Nanobody variants against a PqqD family protein from Myxococcia

The binder covers a patch of the target where the edge of a beta strand runs, through a short loop, into a surface formed by two helices. The target is a PqqD family protein from Myxococcia, and the binder is a nanobody that reaches it with its CDR3 loop. All structures and binding outcomes here are computational estimates, and none has been measured.

Target sequence: MSGKQAKGGGKAKGGGKERRYRRHPDVAHRIIDGTAVIVVPATQSMHTLNEVGSFIWQSCEGKTEAEIVEAIVAEFEVDEATARADFAAFAADLIEKKMLVAQQE

Starting nanobody: QVQLQESGGGLEQPGGSLRLSCATSGVTEGITDMGWYRQAPGKQRELVATFIDLVRIKYADFVEGRFTISRDNAKNTVYLQMNGLRPEDTAVYYCHAIQLSSSGRILTDYWGQGTQVTVSS

Modelled complex:
Amino acid sequence: MSGKQAKGGGKAKGGGKERRYRRHPDVAHRIIDGTAVIVVPATQSMHTLNEVGSFIWQSCEGKTEAEIVEAIVAEFEVDEATARADFAAFAADLIEKKMLVAQQE
Amino acid sequence: QVQLQESGGGLEQPGGSLRLSCATSGVTEGITDMGWYRQAPGKQRELVATFIDLVRIKYADFVEGRFTISRDNAKNTVYLQMNGLRPEDTAVYYCHAIQLSSSGRILTDYWGQGTQVTVSS
Repeated sequence: MSGKQAKGGGKAKGGGKERRYRRHPDVAHRIIDGTAVIVVPATQSMHTLNEVGSFIWQSCEGKTEAEIVEAIVAEFEVDEATARADFAAFAADLIEKKMLVAQQE
Repeated sequence: QVQLQESGGGLEQPGGSLRLSCATSGVTEGITDMGWYRQAPGKQRELVATFIDLVRIKYADFVEGRFTISRDNAKNTVYLQMNGLRPEDTAVYYCHAIQLSSSGRILTDYWGQGTQVTVSS
């Protein structure tokens, strides 16, 4: 008797590129007592992120939305739907402020 | 974007008075703090007075009751009434605002160009 556990094929990844997030190459940042402080030379602006934003900023490089949402759920007491909505809004803010880019890779 | 424009600086005698104004324009939704900082030559920029959460007021200790911060919501303008001026009040005075993003996770600092206050010795 083979006890082989063939759990359905792995989830099909989309063939080809996936959307991934990266910190904008032209910004500088420092982490001060767990808080991200970001300088954007292109707009001559300085930004400070809250606790959740600082966590995402430090963990987002090269990741897909799904991976980032999974990290948020693992770190905080929040359900996936809430984390996904919160990340989407935060990412849109960061992209508008030239702090983050999203690219198919 | 938020733009801040200061006015009202100038030269004054010790014991005199000045009133600074800061006009705000642009996208002003989400502003949580507005106030005044100053920087004398060779010194770090320091708080003078600010509204926190647009409700509470904080003054630096050196103000010693001499300055009063106020605002006019209808004009999106913040004022600093400076009485009992001293030579050590000589500095560039900057308007400052903090704006919270729509996601609630990003605070942005905005600064005006500054207005010079000079109190003769």

Numbering is sequential along each chain, not by an antibody scheme. The binder's Arg105 to Asp109 run alongside the target's Met46 to Asn50, joined by backbone hydrogen bonds. Binder Ile106 nestles among target His47, Leu49, Phe90, Asp93, Leu94 and Lys97, while binder Ser101, Ser102 and Ser103 hydrogen-bond to the helical Asp93.

Every replacement is in the binder. Each variant is compared with the parent, the best design up to that point.

1. Y110Q replaces a tyrosine that has no steady contact with the target. The variant is predicted to bind much more weakly, and no reliable complex emerges. Interface contacts do not explain this.

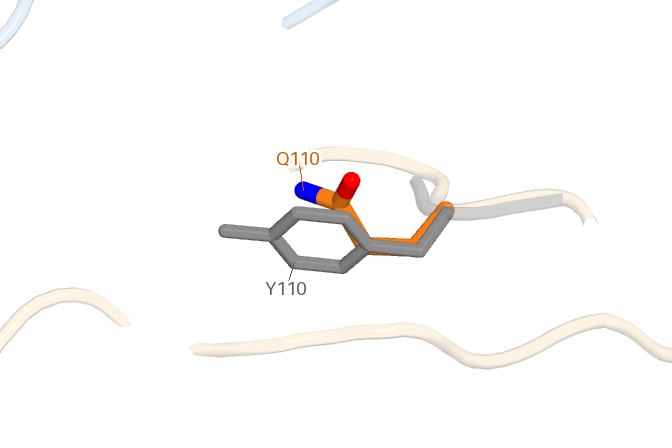
Y110Q on the parent's pose, with the old side chain gray and the new one orange; target residues, blue in these close-ups, are too distant to be drawn. Each close-up shows one of several predicted models, with close polar atoms joined by dashes; the text counts only contacts that most of the models share.

2. T108Q alters a threonine that hydrogen-bonds to the target's His47 and rests against it. Predicted binding is far weaker. The binder has no dependable placement, perhaps because the longer glutamine cannot reproduce threonine's close fit.

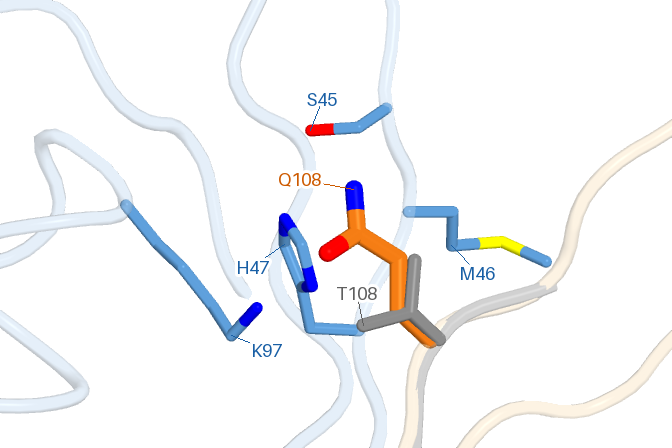
T108Q on the parent's pose, with target Ser45, Met46, His47 and Lys97.

3. T108L puts a hydrophobic residue at the same contact with target His47. This variant too is predicted to bind much more weakly, with its position unresolved. Since both polar and nonpolar replacements fare poorly, the site probably favors threonine's particular combination of a hydroxyl and a short, branched shape.

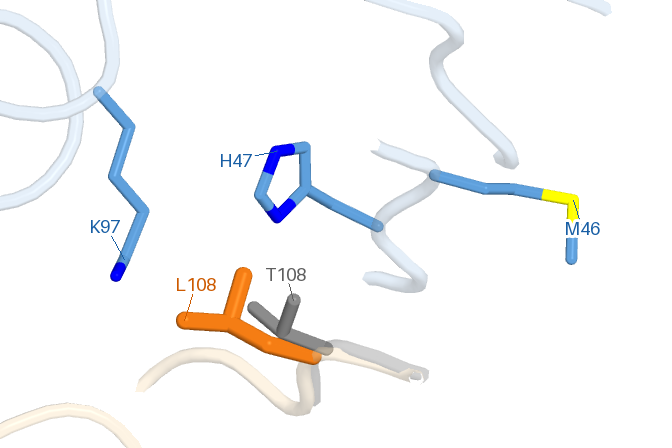
T108L on the parent's pose, with target Met46, His47 and Lys97.

4. R105A removes a side chain that lies against target Asn50, Val52 and Phe90 and forms a salt bridge with Asp86. Predicted binding is about the same, so the parent stays. Ala105 keeps the backbone bond to Asn50 and still touches Phe90. Binder Tyr110 gains contact with target Ser45, while Ser101 and Ser102 lose their bonds to Asp93 and Ser103 leaves Ala89. The salt bridge appears dispensable.

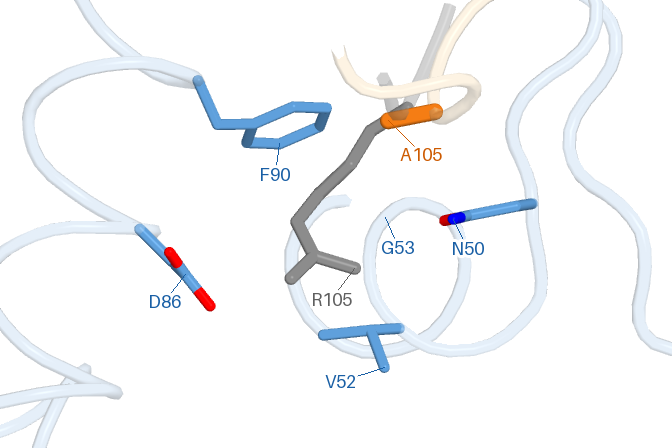
R105A with target Asn50, Val52, Gly53, Asp86 and Phe90.

5. S103T is combined with Y110Q. Ser103 touches target Ala89 and Phe90 and hydrogen-bonds to Asp93 through both backbone and side chain; Tyr110 has no steady partner. The pair is predicted to bind far more weakly and yields no trustworthy pose. Y110Q does that alone, so we learn little about threonine at 103.

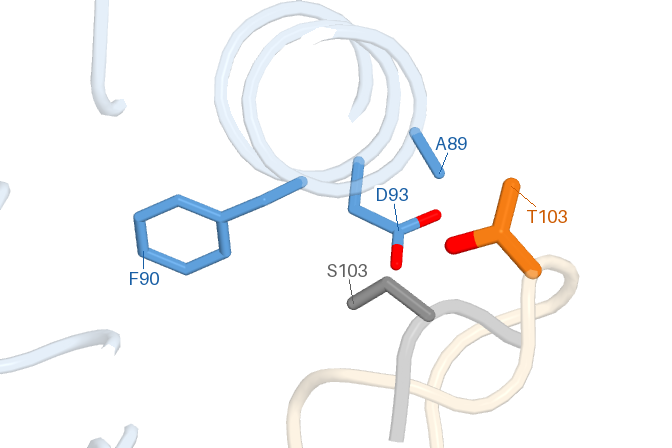
S103T on the parent's pose, with target Ala89, Phe90 and Asp93.

6. R105M is combined with Y110Q, changing the arginine that bridges to target Asp86 and the tyrosine outside the interface. The variant is predicted to bind more tightly and becomes the parent, carrying both replacements forward. Met105 retains the backbone bond to Asn50 and lies against Asn50, Asp86 and Phe90; Gln110 makes no steady contact. Comparison with variant 1 shows that methionine helps when Gln110 is present, possibly because its flexible, nonpolar chain suits the surface around Phe90. Its effect alongside Tyr110 is untested.

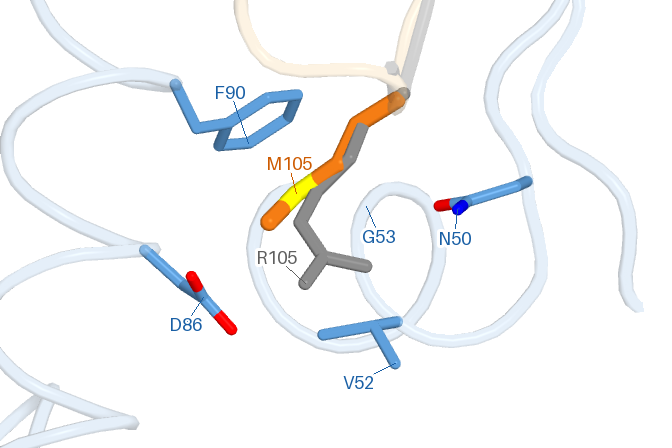
R105M with target Asn50, Val52, Gly53, Asp86 and Phe90.

7. L107T changes a leucine whose only steady contact is a backbone hydrogen bond to target Thr48. Predicted binding is essentially unchanged, and the parent keeps leucine. Thr107 makes the same bond, suggesting that neither side chain adds much.

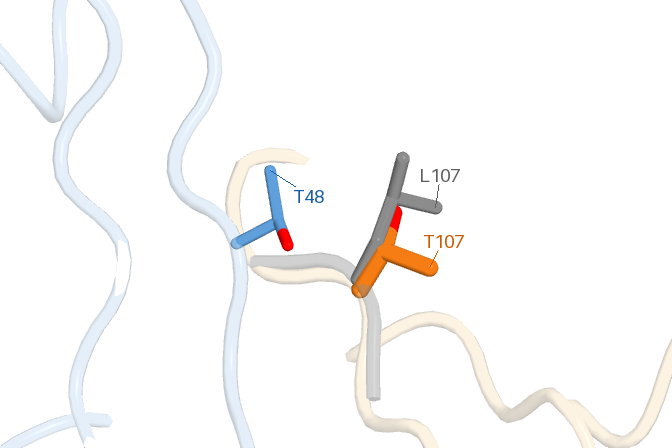
L107T with target Thr48.

8. S103H and T108I alter the serine that touches target Ala89 and bonds to Asp93, and the threonine that bonds to His47. Together they are predicted to bind much more weakly, in a shifted pose. His103 contacts Ala89, Phe90 and Asp93 and keeps a side-chain bond to Asp93, but the backbone bond is gone. Ile108 has no steady partner. Binder Ser101 and Ser102 also release Asp93, and Ile106 leaves His47. Either replacement could be responsible.

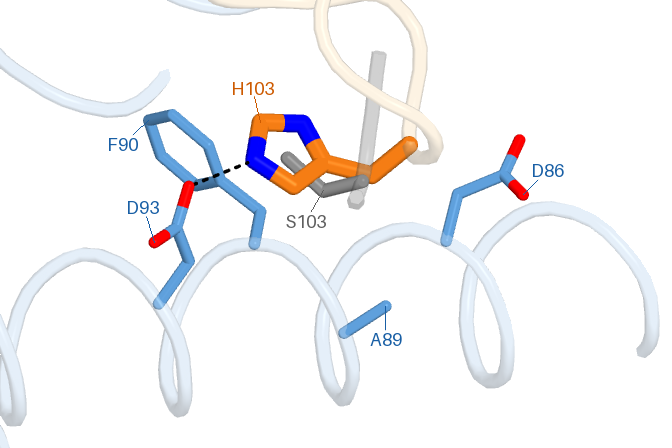
S103H with target Asp86, Ala89, Phe90 and Asp93.

9. S102G and T108K remove two hydroxyls, one bonded to target Asp93 and the other to His47. Far weaker binding is predicted, with no settled arrangement of the chains. Glycine may loosen the loop, and lysine may be repelled by target Lys97, but the two effects cannot be separated.

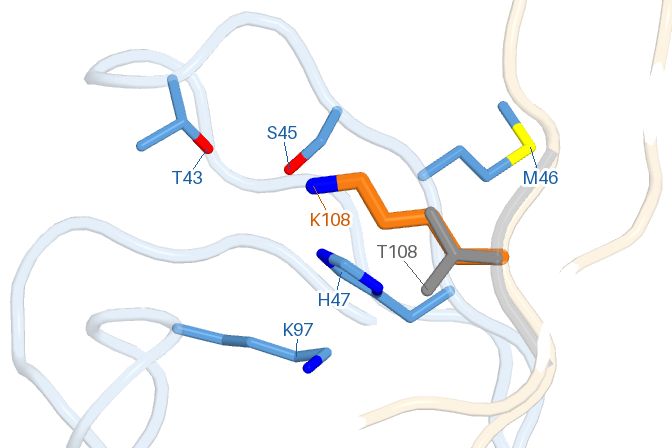
T108K on the parent's pose, with target Thr43, Ser45, Met46, His47 and Lys97.

10. S103D replaces the serine that touches target Ala89 and bonds twice to Asp93. The variant is predicted to bind much more weakly. Asp103 places a negative charge beside Asp93, and binder Ser101 and Ser102 lose their bonds to that residue as well. Repulsion between the carboxylates probably disrupts the whole cluster.

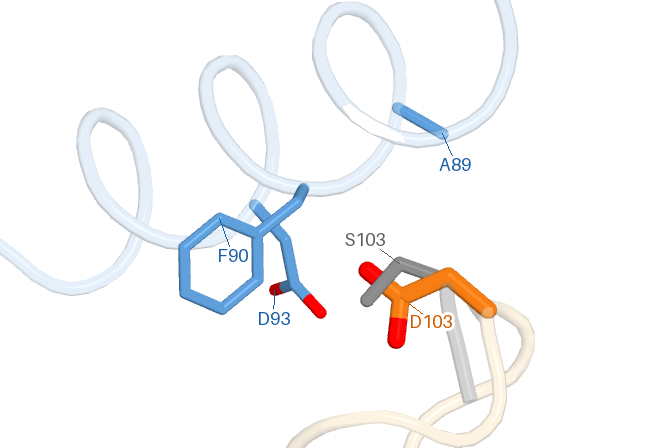
S103D with target Ala89, Phe90 and Asp93.

11. G104K and L107P change a glycine that grazes target Asn50 and the leucine whose backbone bonds to Thr48. Predicted binding is far weaker, and no credible pose is found. Proline lacks the amide hydrogen used in strand pairing, and lysine may not adopt glycine's backbone angles; either could account for the result.

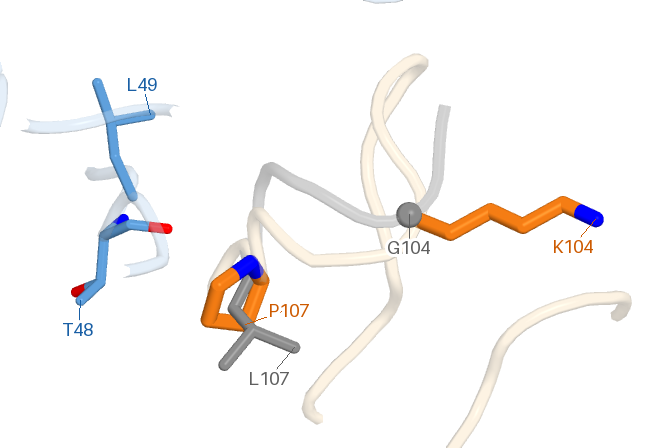
L107P and G104K on the parent's pose, with target Thr48 and Leu49.

12. L107F introduces an aromatic ring where leucine meets target Thr48 only through its backbone. This variant is predicted to bind much more tightly and becomes the parent. Phe107 keeps the backbone bond and also rests against Thr48, while the backbone of binder Gly104 gains a hydrogen bond to Asn50. The broad ring probably covers strand surface that leucine and threonine leave exposed.

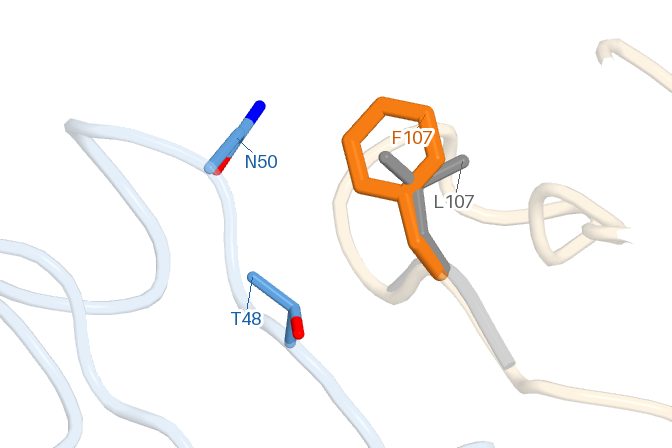
L107F with target Thr48 and Asn50.

13. S102L and F107W enlarge a serine that now only brushes target Asp93 and the ring lying on Thr48. The combination is predicted to bind far more weakly, and its placement is uncertain. Tryptophan may be too bulky, or leucine may be unwelcome near the carboxylate; neither is tested alone.

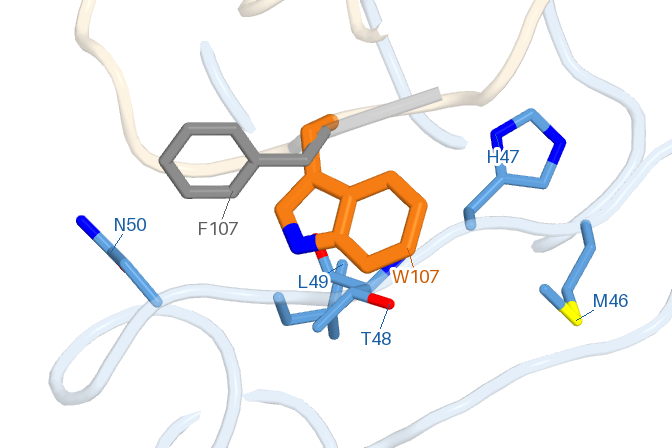
F107W on the parent's pose, with target Met46 through Asn50.

14. F107R exchanges the ring on target Thr48 for a long, charged chain. The prediction is for much weaker binding. Arg107 preserves the backbone bond, but both the packing on Thr48 and the bond from binder Gly104 to Asn50 disappear. These are the contacts phenylalanine brings, which supports the inference that they underlie its advantage.

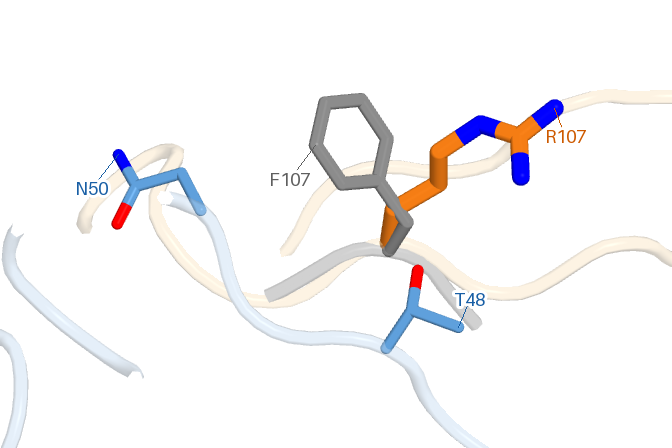
F107R with target Thr48 and Asn50.

15. S101M replaces a serine that hydrogen-bonds to target Asp93. The variant is predicted to bind much more weakly. The pose shifts, with Met101 reaching target Ala89 and Phe90 and binder Ile106 losing touch with Lys97. The new hydrophobic contacts apparently cannot make up for the lost hydrogen bond and the displacement.

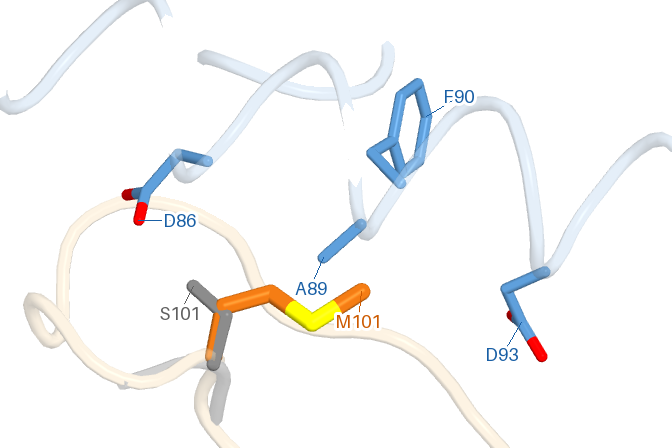
S101M with target Asp86, Ala89, Phe90 and Asp93, the parent laid onto the variant's pose.

16. S101L puts a branched hydrocarbon in place of the same hydroxyl bonded to target Asp93. Predicted binding is again far weaker, and no convincing complex forms. Like methionine, leucine adds bulk and cannot donate a side-chain hydrogen bond, so this position likely needs a small polar residue.

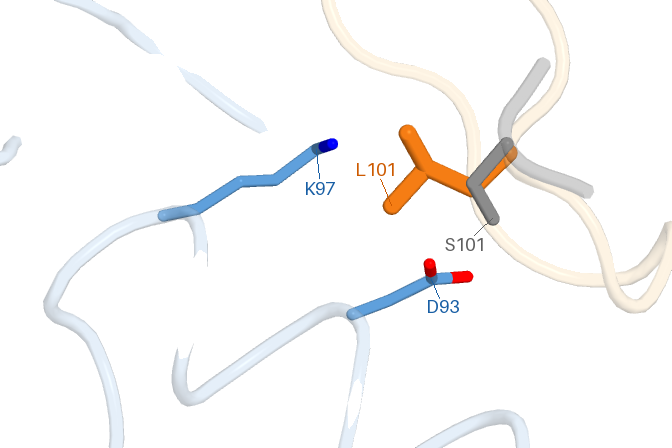
S101L on the parent's pose, with target Asp93 and Lys97.

The best design overall is variant 12, which carries R105M, L107F and Y110Q. It is predicted to bind much more tightly than the starting nanobody, and its interface is modelled with confidence.

Final nanobody: QVQLQESGGGLEQPGGSLRLSCATSGVTEGITDMGWYRQAPGKQRELVATFIDLVRIKYADFVEGRFTISRDNAKNTVYLQMNGLRPEDTAVYYCHAIQLSSSGMIFTDQWGQGTQVTVSS

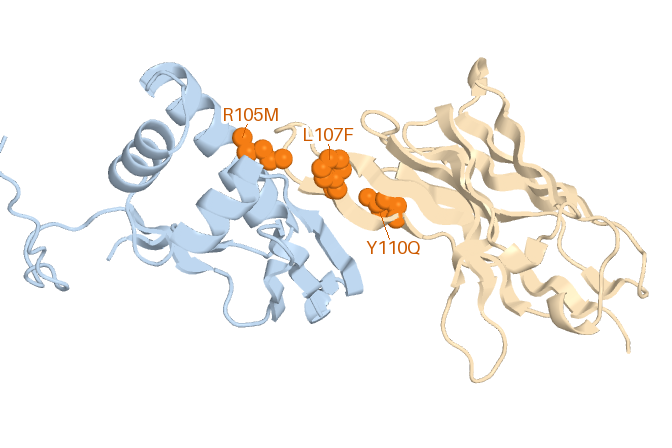
The final complex, with the target pale blue, the binder pale orange and the side chains that differ from the start as orange spheres.

The predictions favor a CDR3 that pairs with the target's exposed strand, through backbone bonds from binder positions 105, 107 and 109 to Asn50, Thr48 and Met46. On that scaffold they favor phenylalanine at 107 over Thr48, threonine at 108 against His47, and, with Gln110 present, methionine at 105 against Val52 and Phe90. A salt bridge to Asp86 seems unnecessary. Binder Ile106 makes the broadest contact, between strand and helix, though it is never varied. Target Asp93 appears to want small hydrogen-bond donors, supplied by binder Ser101 and Ser103.

The predictions argue against a negative charge at binder position 103, large hydrophobic residues at 101, arginine at 107 and larger side chains in place of Thr108. Proline in the paired strand is suspect on chemical grounds. Position 110 calls for care, since its replacement can change predicted binding without any steady contact with the target.